# Tuning a nanobody against Cas2

The target is Cas2, a CRISPR-associated endoribonuclease from Clostridiaceae.

Target sequence: MIKGIVAYDITNNRYRNRLSKILENYAQRVQYSLFEFELPQDVHNKMLQDIEKLYRSYITYAYNAGNVDELTKSIRIYYMCEGCINKRLIYDYGKGDKKDKFII

Starting nanobody: QVQLQESGGGLVQPGGSLRLSCTASESILNMIAIGWYRQISGKERELVARIIIELDTIDYSDSVKGRFTITRDNTKNTVYLQMNSLKRGDTAVYYCNALYVRGFTPSEIWGQGTQVTVSS

Co-folded model of the target and the binder:
């Protein structure tokens, strides 16, 4: 299992929403622009392909429009070992480091 | 790292023609954009011509429209700038430029430049 997080600072609403929808197929949203994933190698590779395709489309759009600010926006993926994940600190109403849904 | 290799510059008389080549170390189909800029002595670099790969569109500066043509050969990872009806004002260092995505960050690469001199 490959474990990590995806963080992004995409400011364009259309592309940010498209990225979010892609990530919901692969990962758990834990903050507005932060997702956690735990995936088999092949599913992880598919997620990367989908993200890269969207990011290329975003940069092409921004470059063609001459929007220099959007060209500086990025997507970051950080990988975590199992021991490092077990040391997470989570401050919320949930059960700390478990992937539970928020109870209404 | 993508590398760009330019060739084809030189000395030419007004009204003459030159063809510049830029060969990339990787497939140009993977780039966002590739094209040519020039730097006239004492001025900033300016766009001459570019191809936006995914959109398959071409932009020319107004000063070269109708005289210069950018083309590509995807099998050779090469773009060409055909420069016709050259004027003394076209004298500059011509740079190949590419924008590509590395990881999830855009990266811009420049060639070393090739001198084009239009003089009688």
């Amino acid at each position: 299992m490959i474990k990590g997080i995806v963080a992004y600072d995409i400011t364009n609403n259309r592309y940010r929403n498209r990225l979010s929808k892609i990530l919901e197929n692969y990962a758990q949203r834990v903050q507005y622009s932060l997702f956690e994933f735990e995936l088999p190698q092949d599913v992880h590779n598919k997620m990367l392909q989908d993200i890269e395709k969207l990011y290329r489309s975003y940069i092409t759009y921004a470059y063609n429009a001459g929007n220099v600010d959007e060209l500086t926006k990025s997507i970051r993926i950080y990988y975590m070992c199992e021991g490092c994940i077990n040391k997470r600190l989570i401050y919320d109403y949930g059960k700390g480091d478990k992937k539970d849904k928020f109870i209404i | 790292q993508v590398q760009l290799q330019e060739s084809g510059g030189g000395l030419v008389q007004p009204g003459g023609s030159l063809r510049l080549s830029c060969t990339a170390s990787e497939s140009i189909l993977n780039m966002i954009a590739i094209g040519w800029y020039r730097q006239i002595s004492g001025k900033e670099r300016e766009l001459v011509a570019r191809i936006i790969i995914e959109l398959d569109t071409i932009d020319y500066s107004d000063s070269v429209k109708g005289r210069f043509t950018i083309t590509r050969d995807n099998t050779k990872n090469t773009v060409y700038l055909q420069m016709n009806s050259l004027k003394r004002g076209d004298t500059a260092v011509y740079y190949c430029n590419a924008l590509y995505v590395r990881g999830f960050t855009p990266s811009e690469i420049w060639g070393q430049g090739t001198q084009v001199t239009v003089s009688s």

The site on Cas2 comprises helical residues Ile51, Glu52, Tyr55, Arg56, Ile59, Thr60, Tyr63 and Asn64, plus strand residues Ile75 and Ile77. All structures and binding outcomes here come from computation rather than measurement.

Mutations are always in the nanobody, and each design is built from and compared with the current lead, initially the starting sequence. Numbering is sequential along each chain, without an antibody scheme.

## Arginine in place of Glu54

Could this CDR2 charge reversal weaken the interaction?

Prediction: Yes, it likely weakens it greatly.

Glu54 only grazes target Arg56, Ser57 and Thr60. The variant cannot be placed reliably, but repulsion from target Arg56 is a plausible cause.

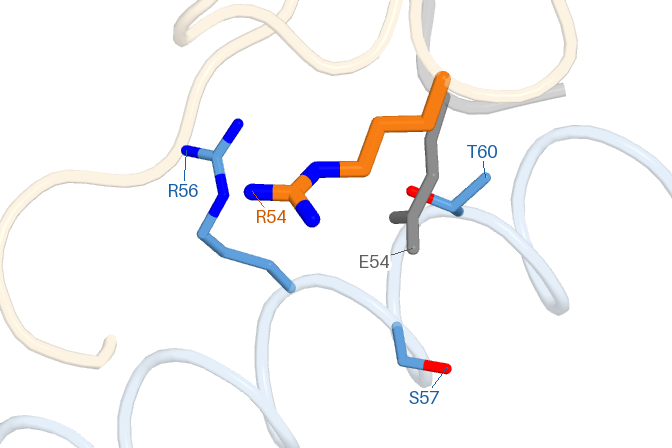
Arginine (orange) in place of Glu54 (gray), overlaid on the earlier pose, with target Arg56, Ser57 and Thr60 (blue). Here and below, any dashes link polar atoms that lie close in one sampled model; the discussion ignores those that don't recur across predictions.

## Phenylalanine in place of both Asn30 and Leu55

Which binds more strongly, this design or the current lead?

Prediction: The current lead.

In CDR1, Asn30 makes a backbone hydrogen bond to target Arg56; in CDR2, Leu55 rests against target Thr60 and Asn64. The rings may be too bulky, but the variant's pose is uncertain and neither mutation is isolated here.

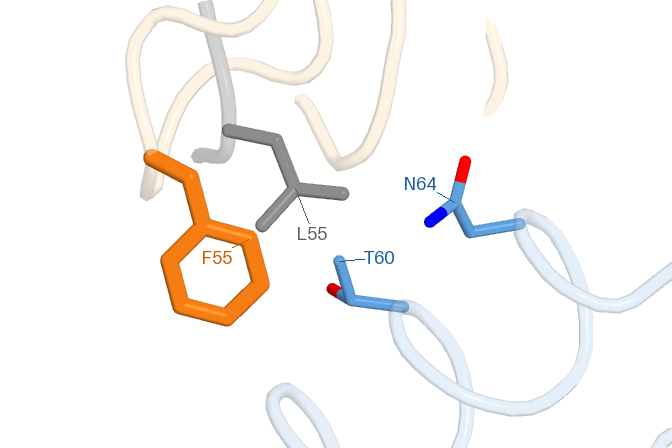
Phenylalanine in place of Leu55, with target Thr60 and Asn64.

## Lysine in place of Phe104, tryptophan in place of Pro106

Would these CDR3 mutations disrupt binding?

Prediction: Yes, severely.

Phe104 nestles among target Ile51, Glu52, Tyr55, Ile75 and Ile77, while Pro106 meets target Tyr55 and Ile59. No dependable pose emerges afterward. Burying a charge in this largely hydrophobic pocket, crowding its edge, or both could be responsible.

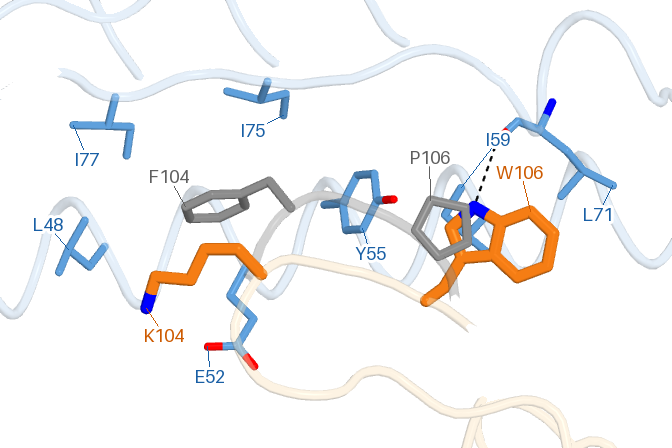
Lysine and tryptophan in place of Phe104 and Pro106, with target residues including Tyr55, Ile59 and Ile75.

## Lysine in place of Thr57

Is binding worse or better with this CDR2 mutation?

Prediction: Better.

Thr57 has no lasting contact, whereas lysine hydrogen-bonds to target Asn64. Its longer side chain probably supplies the reach that threonine lacks. This design becomes the current lead.

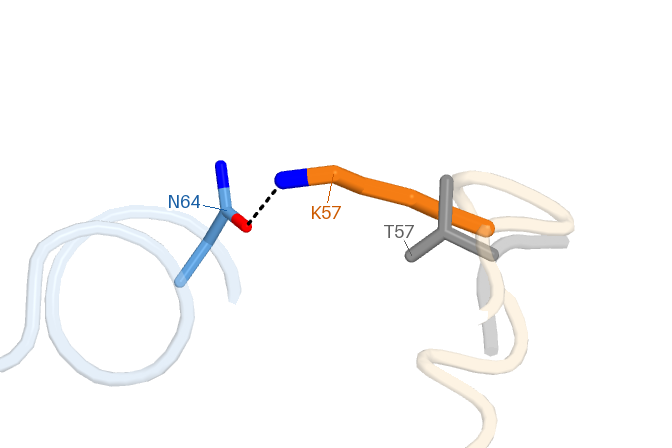
Lysine in place of Thr57, with target Asn64.

## Valine in place of Ile32

Would this smaller CDR1 side chain help or hurt?

Prediction: Neither, really.

Ile32 touches target Arg56, Ile59 and Thr60; valine keeps the last two and trades Arg56 for Tyr63. Similar hydrophobic packing seems to suffice. Contacts gained elsewhere bring no clear benefit, and the lead keeps isoleucine.

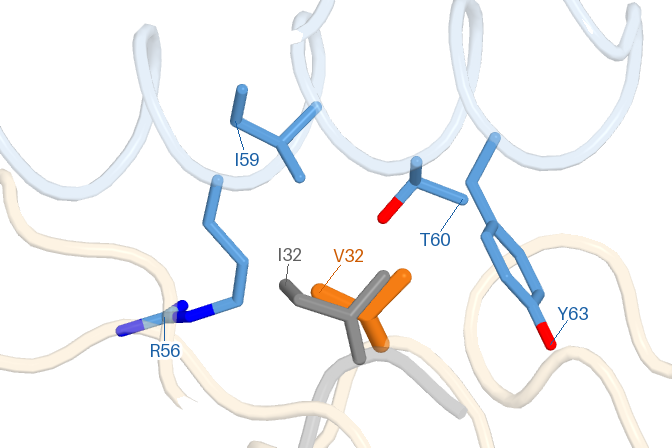
Valine in place of Ile32, with target Arg56, Ile59, Thr60 and Tyr63.

## Glutamine in place of Phe104

Could this mutation weaken the interaction?

Prediction: Yes, it likely does.

Glutamine gives up the ring's packing against target Ile51, Glu52 and Ile77 and merely brushes Tyr55. Binder Val101 also loses target Ile59. A polar amide appears poorly suited to these greasy surroundings.

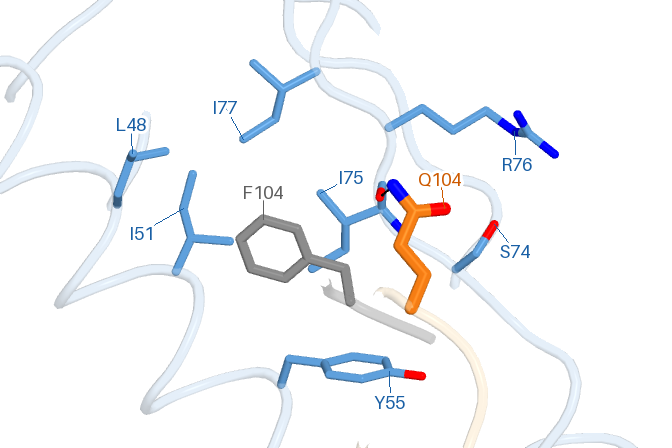
Glutamine in place of Phe104, with target residues including Ile51, Tyr55 and Ile77.

## Leucine in place of Met31, alanine in place of Pro106

Which binds more strongly, the current lead or this variant?

Prediction: The variant appears stronger.

Binder residue 31 only skims target Arg56 either way. Alanine keeps proline's contact with target Ile59 and exchanges packing on Tyr55 for a backbone hydrogen bond to it. Unlike proline, alanine has a backbone NH, which may help, though the two mutations are not tested separately. Both carry forward.

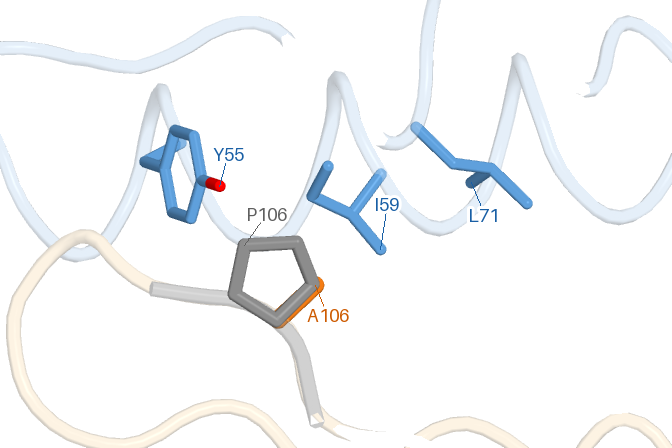
Alanine in place of Pro106, with target Tyr55, Ile59 and Leu71.

## Phenylalanine in place of Leu55

Would this mutation alone disrupt binding?

Prediction: Yes, binding is weakened.

Both side chains lie against target Thr60 and Asn64. However, binder Glu54 loses a salt bridge to target Arg56, and binder Phe104 loses target Ile75. The larger ring may shift how the nanobody sits.

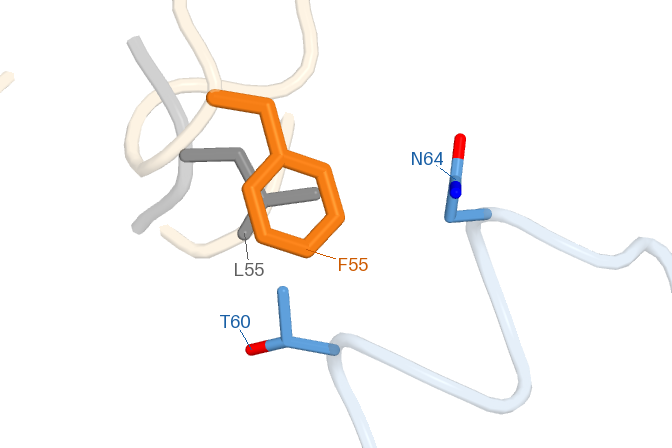
Phenylalanine in place of Leu55, with target Thr60 and Asn64.

## Threonine in place of Ala106

Is binding worse or better with threonine here?

Prediction: Neither; it looks unchanged.

Threonine also hydrogen-bonds to target Tyr55 but lacks alanine's packing against Ile59. Binder Leu31 gains a backbone hydrogen bond to target Arg56 while other packing slips, so the effects may cancel. Alanine stays.

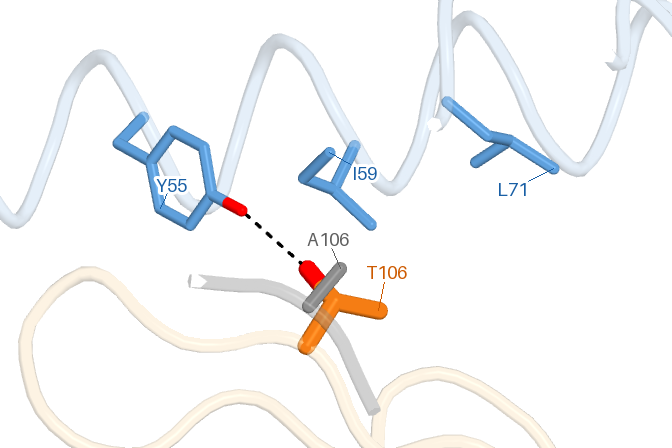
Threonine in place of Ala106, with target Tyr55, Ile59 and Leu71.

## Proline in place of Asp59

Would this CDR2 mutation help or hurt?

Prediction: Hurt, and badly.

Proline loses aspartate's faint contact with target Asn64, which hardly explains so large an effect. Binder Glu54 also lets go of target Arg56 and Thr60, suggesting that proline's constrained backbone distorts CDR2.

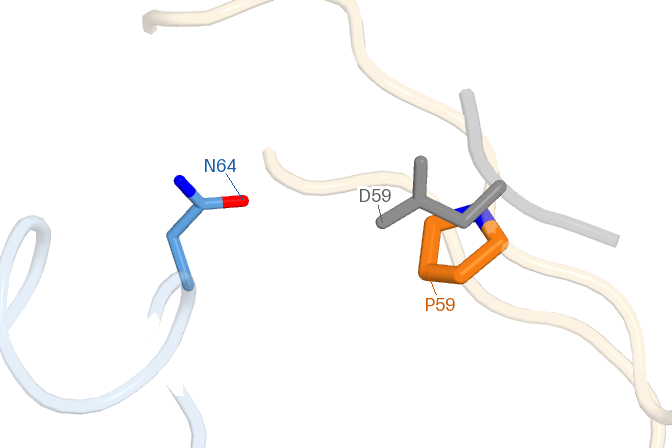
Proline in place of Asp59, with target Asn64.

## Proline in place of Glu54

Could proline at this position weaken the interaction?

Prediction: Unlikely; it should stay similar.

Proline preserves packing against target Thr60 but forfeits the salt bridge with Arg56. Negative charge thus seems dispensable, and arginine's earlier penalty more likely reflects positive charge or bulk. The lead retains glutamate.

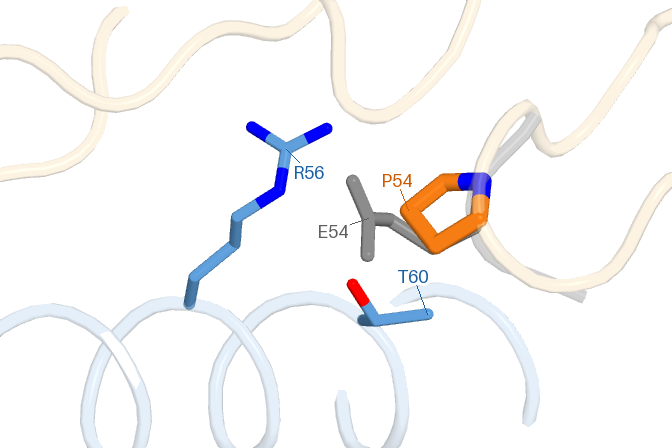
Proline in place of Glu54, with target Arg56 and Thr60.

## Glutamine in place of Leu31, isoleucine in place of Asn97

Does this design or the current lead bind more strongly?

Prediction: The current lead.

Binder residue 31 still only grazes target Arg56, and CDR3 residue 97 has no stable contact in either form. Binder Glu54 and Phe104 lose packing against target Thr60 and Ile75, respectively. The effect may be indirect and cannot be assigned to either mutation.

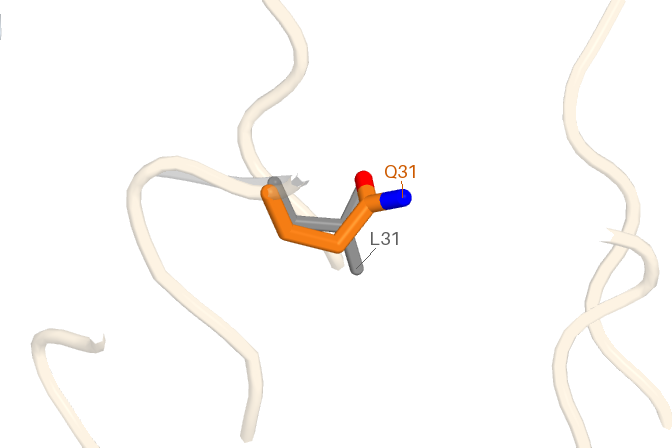
Glutamine in place of Leu31, with no target residue near enough to show.

## Valine in place of Ile32, leucine in place of Phe104

Would this pair disrupt binding?

Prediction: No, it should enhance binding.

Valine maintains packing against target Arg56 and Thr60. Leucine sits among target Ile51, Glu52, Ile75 and Ile77 as the ring does, loses Leu48, and swaps a backbone hydrogen bond to Tyr55 for packing. Binder Arg50 and Val101 gain hydrogen bonds to target Asn64 and Arg56, respectively.

Valine alone is neutral in an earlier lead, hinting that leucine fits the pocket well, but the pair may act together. Both carry forward.

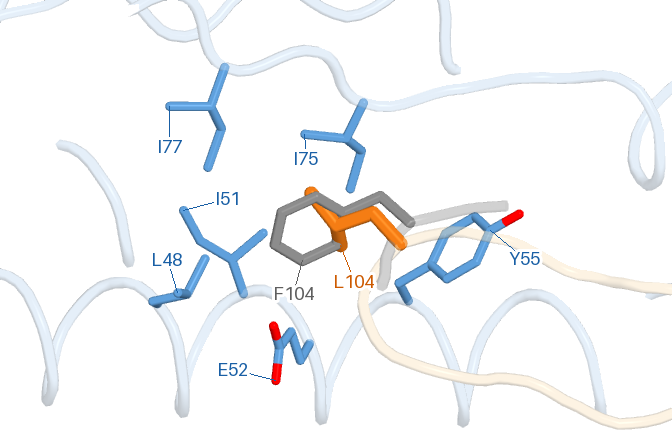
Leucine in place of Phe104, with target Leu48, Ile51, Glu52, Tyr55, Ile75 and Ile77.

## Phenylalanine in place of Leu31, glutamine in place of Gly103

Is binding worse or better with these larger residues?

Prediction: Worse.

Phenylalanine loses leucine's slight touch on target Arg56. In CDR3, glutamine turns a glancing contact with target Glu52 into a backbone hydrogen bond. Meanwhile binder Arg50 loses its bonds to the target backbone, which may outweigh that gain. Either mutation could be the cause.

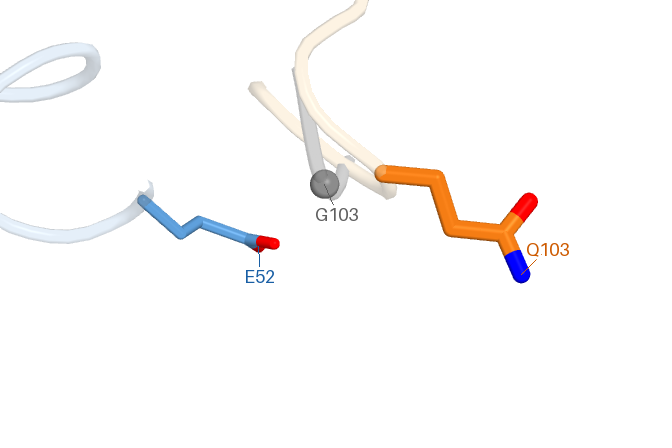
Glutamine in place of Gly103, with target Glu52.

## Methionine in place of Arg50, valine in place of Asn97

Would these nonpolar replacements help or hurt?

Prediction: Hurt, by a wide margin.

In CDR2, Arg50 lies against target Tyr63 and hydrogen-bonds to the backbone of Tyr63 and Asn64. Methionine keeps only the packing, and valine loses Asn97's marginal contact with that tyrosine. The missing hydrogen bonds are a plausible cause, although both designs that replace Asn97 fare worse.

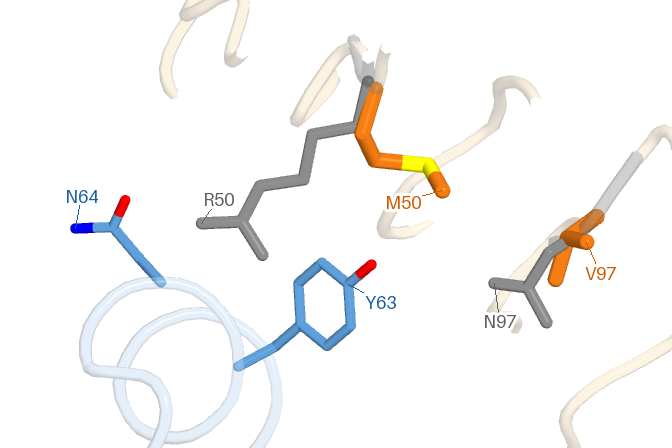
Methionine and valine in place of Arg50 and Asn97, with target Tyr63 and Asn64.

## Aspartate in place of Tyr100

Could this CDR3 mutation weaken the interaction?

Prediction: Unlikely; binding should be much the same.

Neither residue steadily engages Cas2, which probably explains why such different chemistry is tolerated. The lead keeps tyrosine.

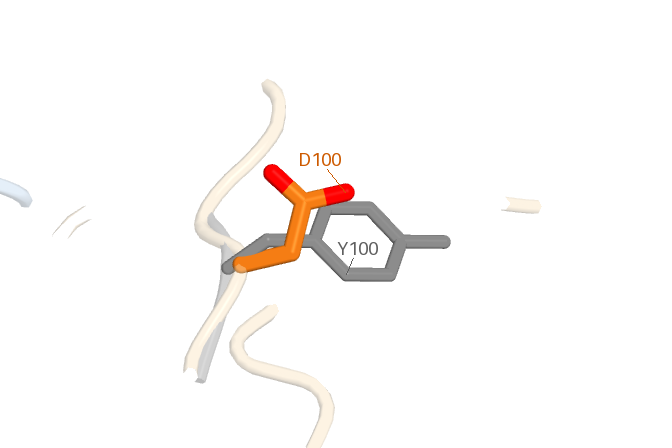
Aspartate in place of Tyr100, with no target residue near enough to show.

## What Cas2 wants from a binder

The best design combines leucine in place of Met31, valine in place of Ile32, lysine in place of Thr57, leucine in place of Phe104 and alanine in place of Pro106. It is predicted to bind far better than the start, with a confidently modelled interface.

Final nanobody: QVQLQESGGGLVQPGGSLRLSCTASESILNLVAIGWYRQISGKERELVARIIIELDKIDYSDSVKGRFTITRDNTKNTVYLQMNSLKRGDTAVYYCNALYVRGLTASEIWGQGTQVTVSS

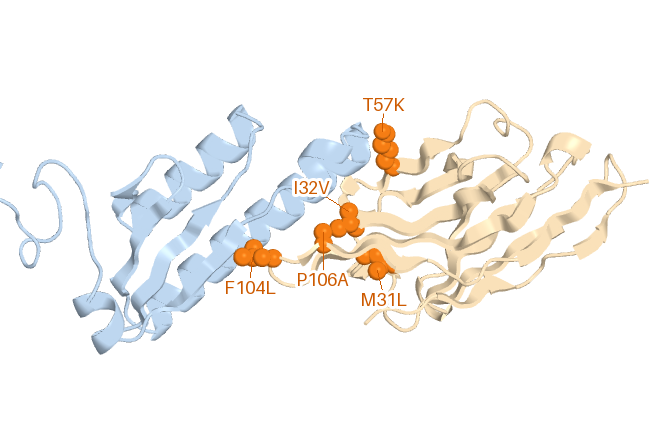
The final complex, with Cas2 pale blue, the nanobody pale orange and its mutated side chains as orange spheres.

In CDR3, the predictions favor a hydrophobic residue at 104, leucine in the best design, for the pocket around target Ile51, Ile75 and Ile77. Binder Leu99, Val101 and a small residue at 106 together cover target Tyr55, Ile59 and Tyr63.

Along the same helical face, they favor modest aliphatic side chains at binder positions 32 and 55 against target Thr60, with binder Ala33 and Ile52 against target Tyr63. Hydrogen bonds complete the interface: binder Asn30 to target Arg56, and the long donors Arg50 and Lys57 to the target around Asn64.

The predictions disfavor a polar residue at binder position 104, arginine at 54, phenylalanine at 55 and proline at 59. Replacing binder Arg50 or Asn97 also looks risky, though that evidence comes only from paired mutations.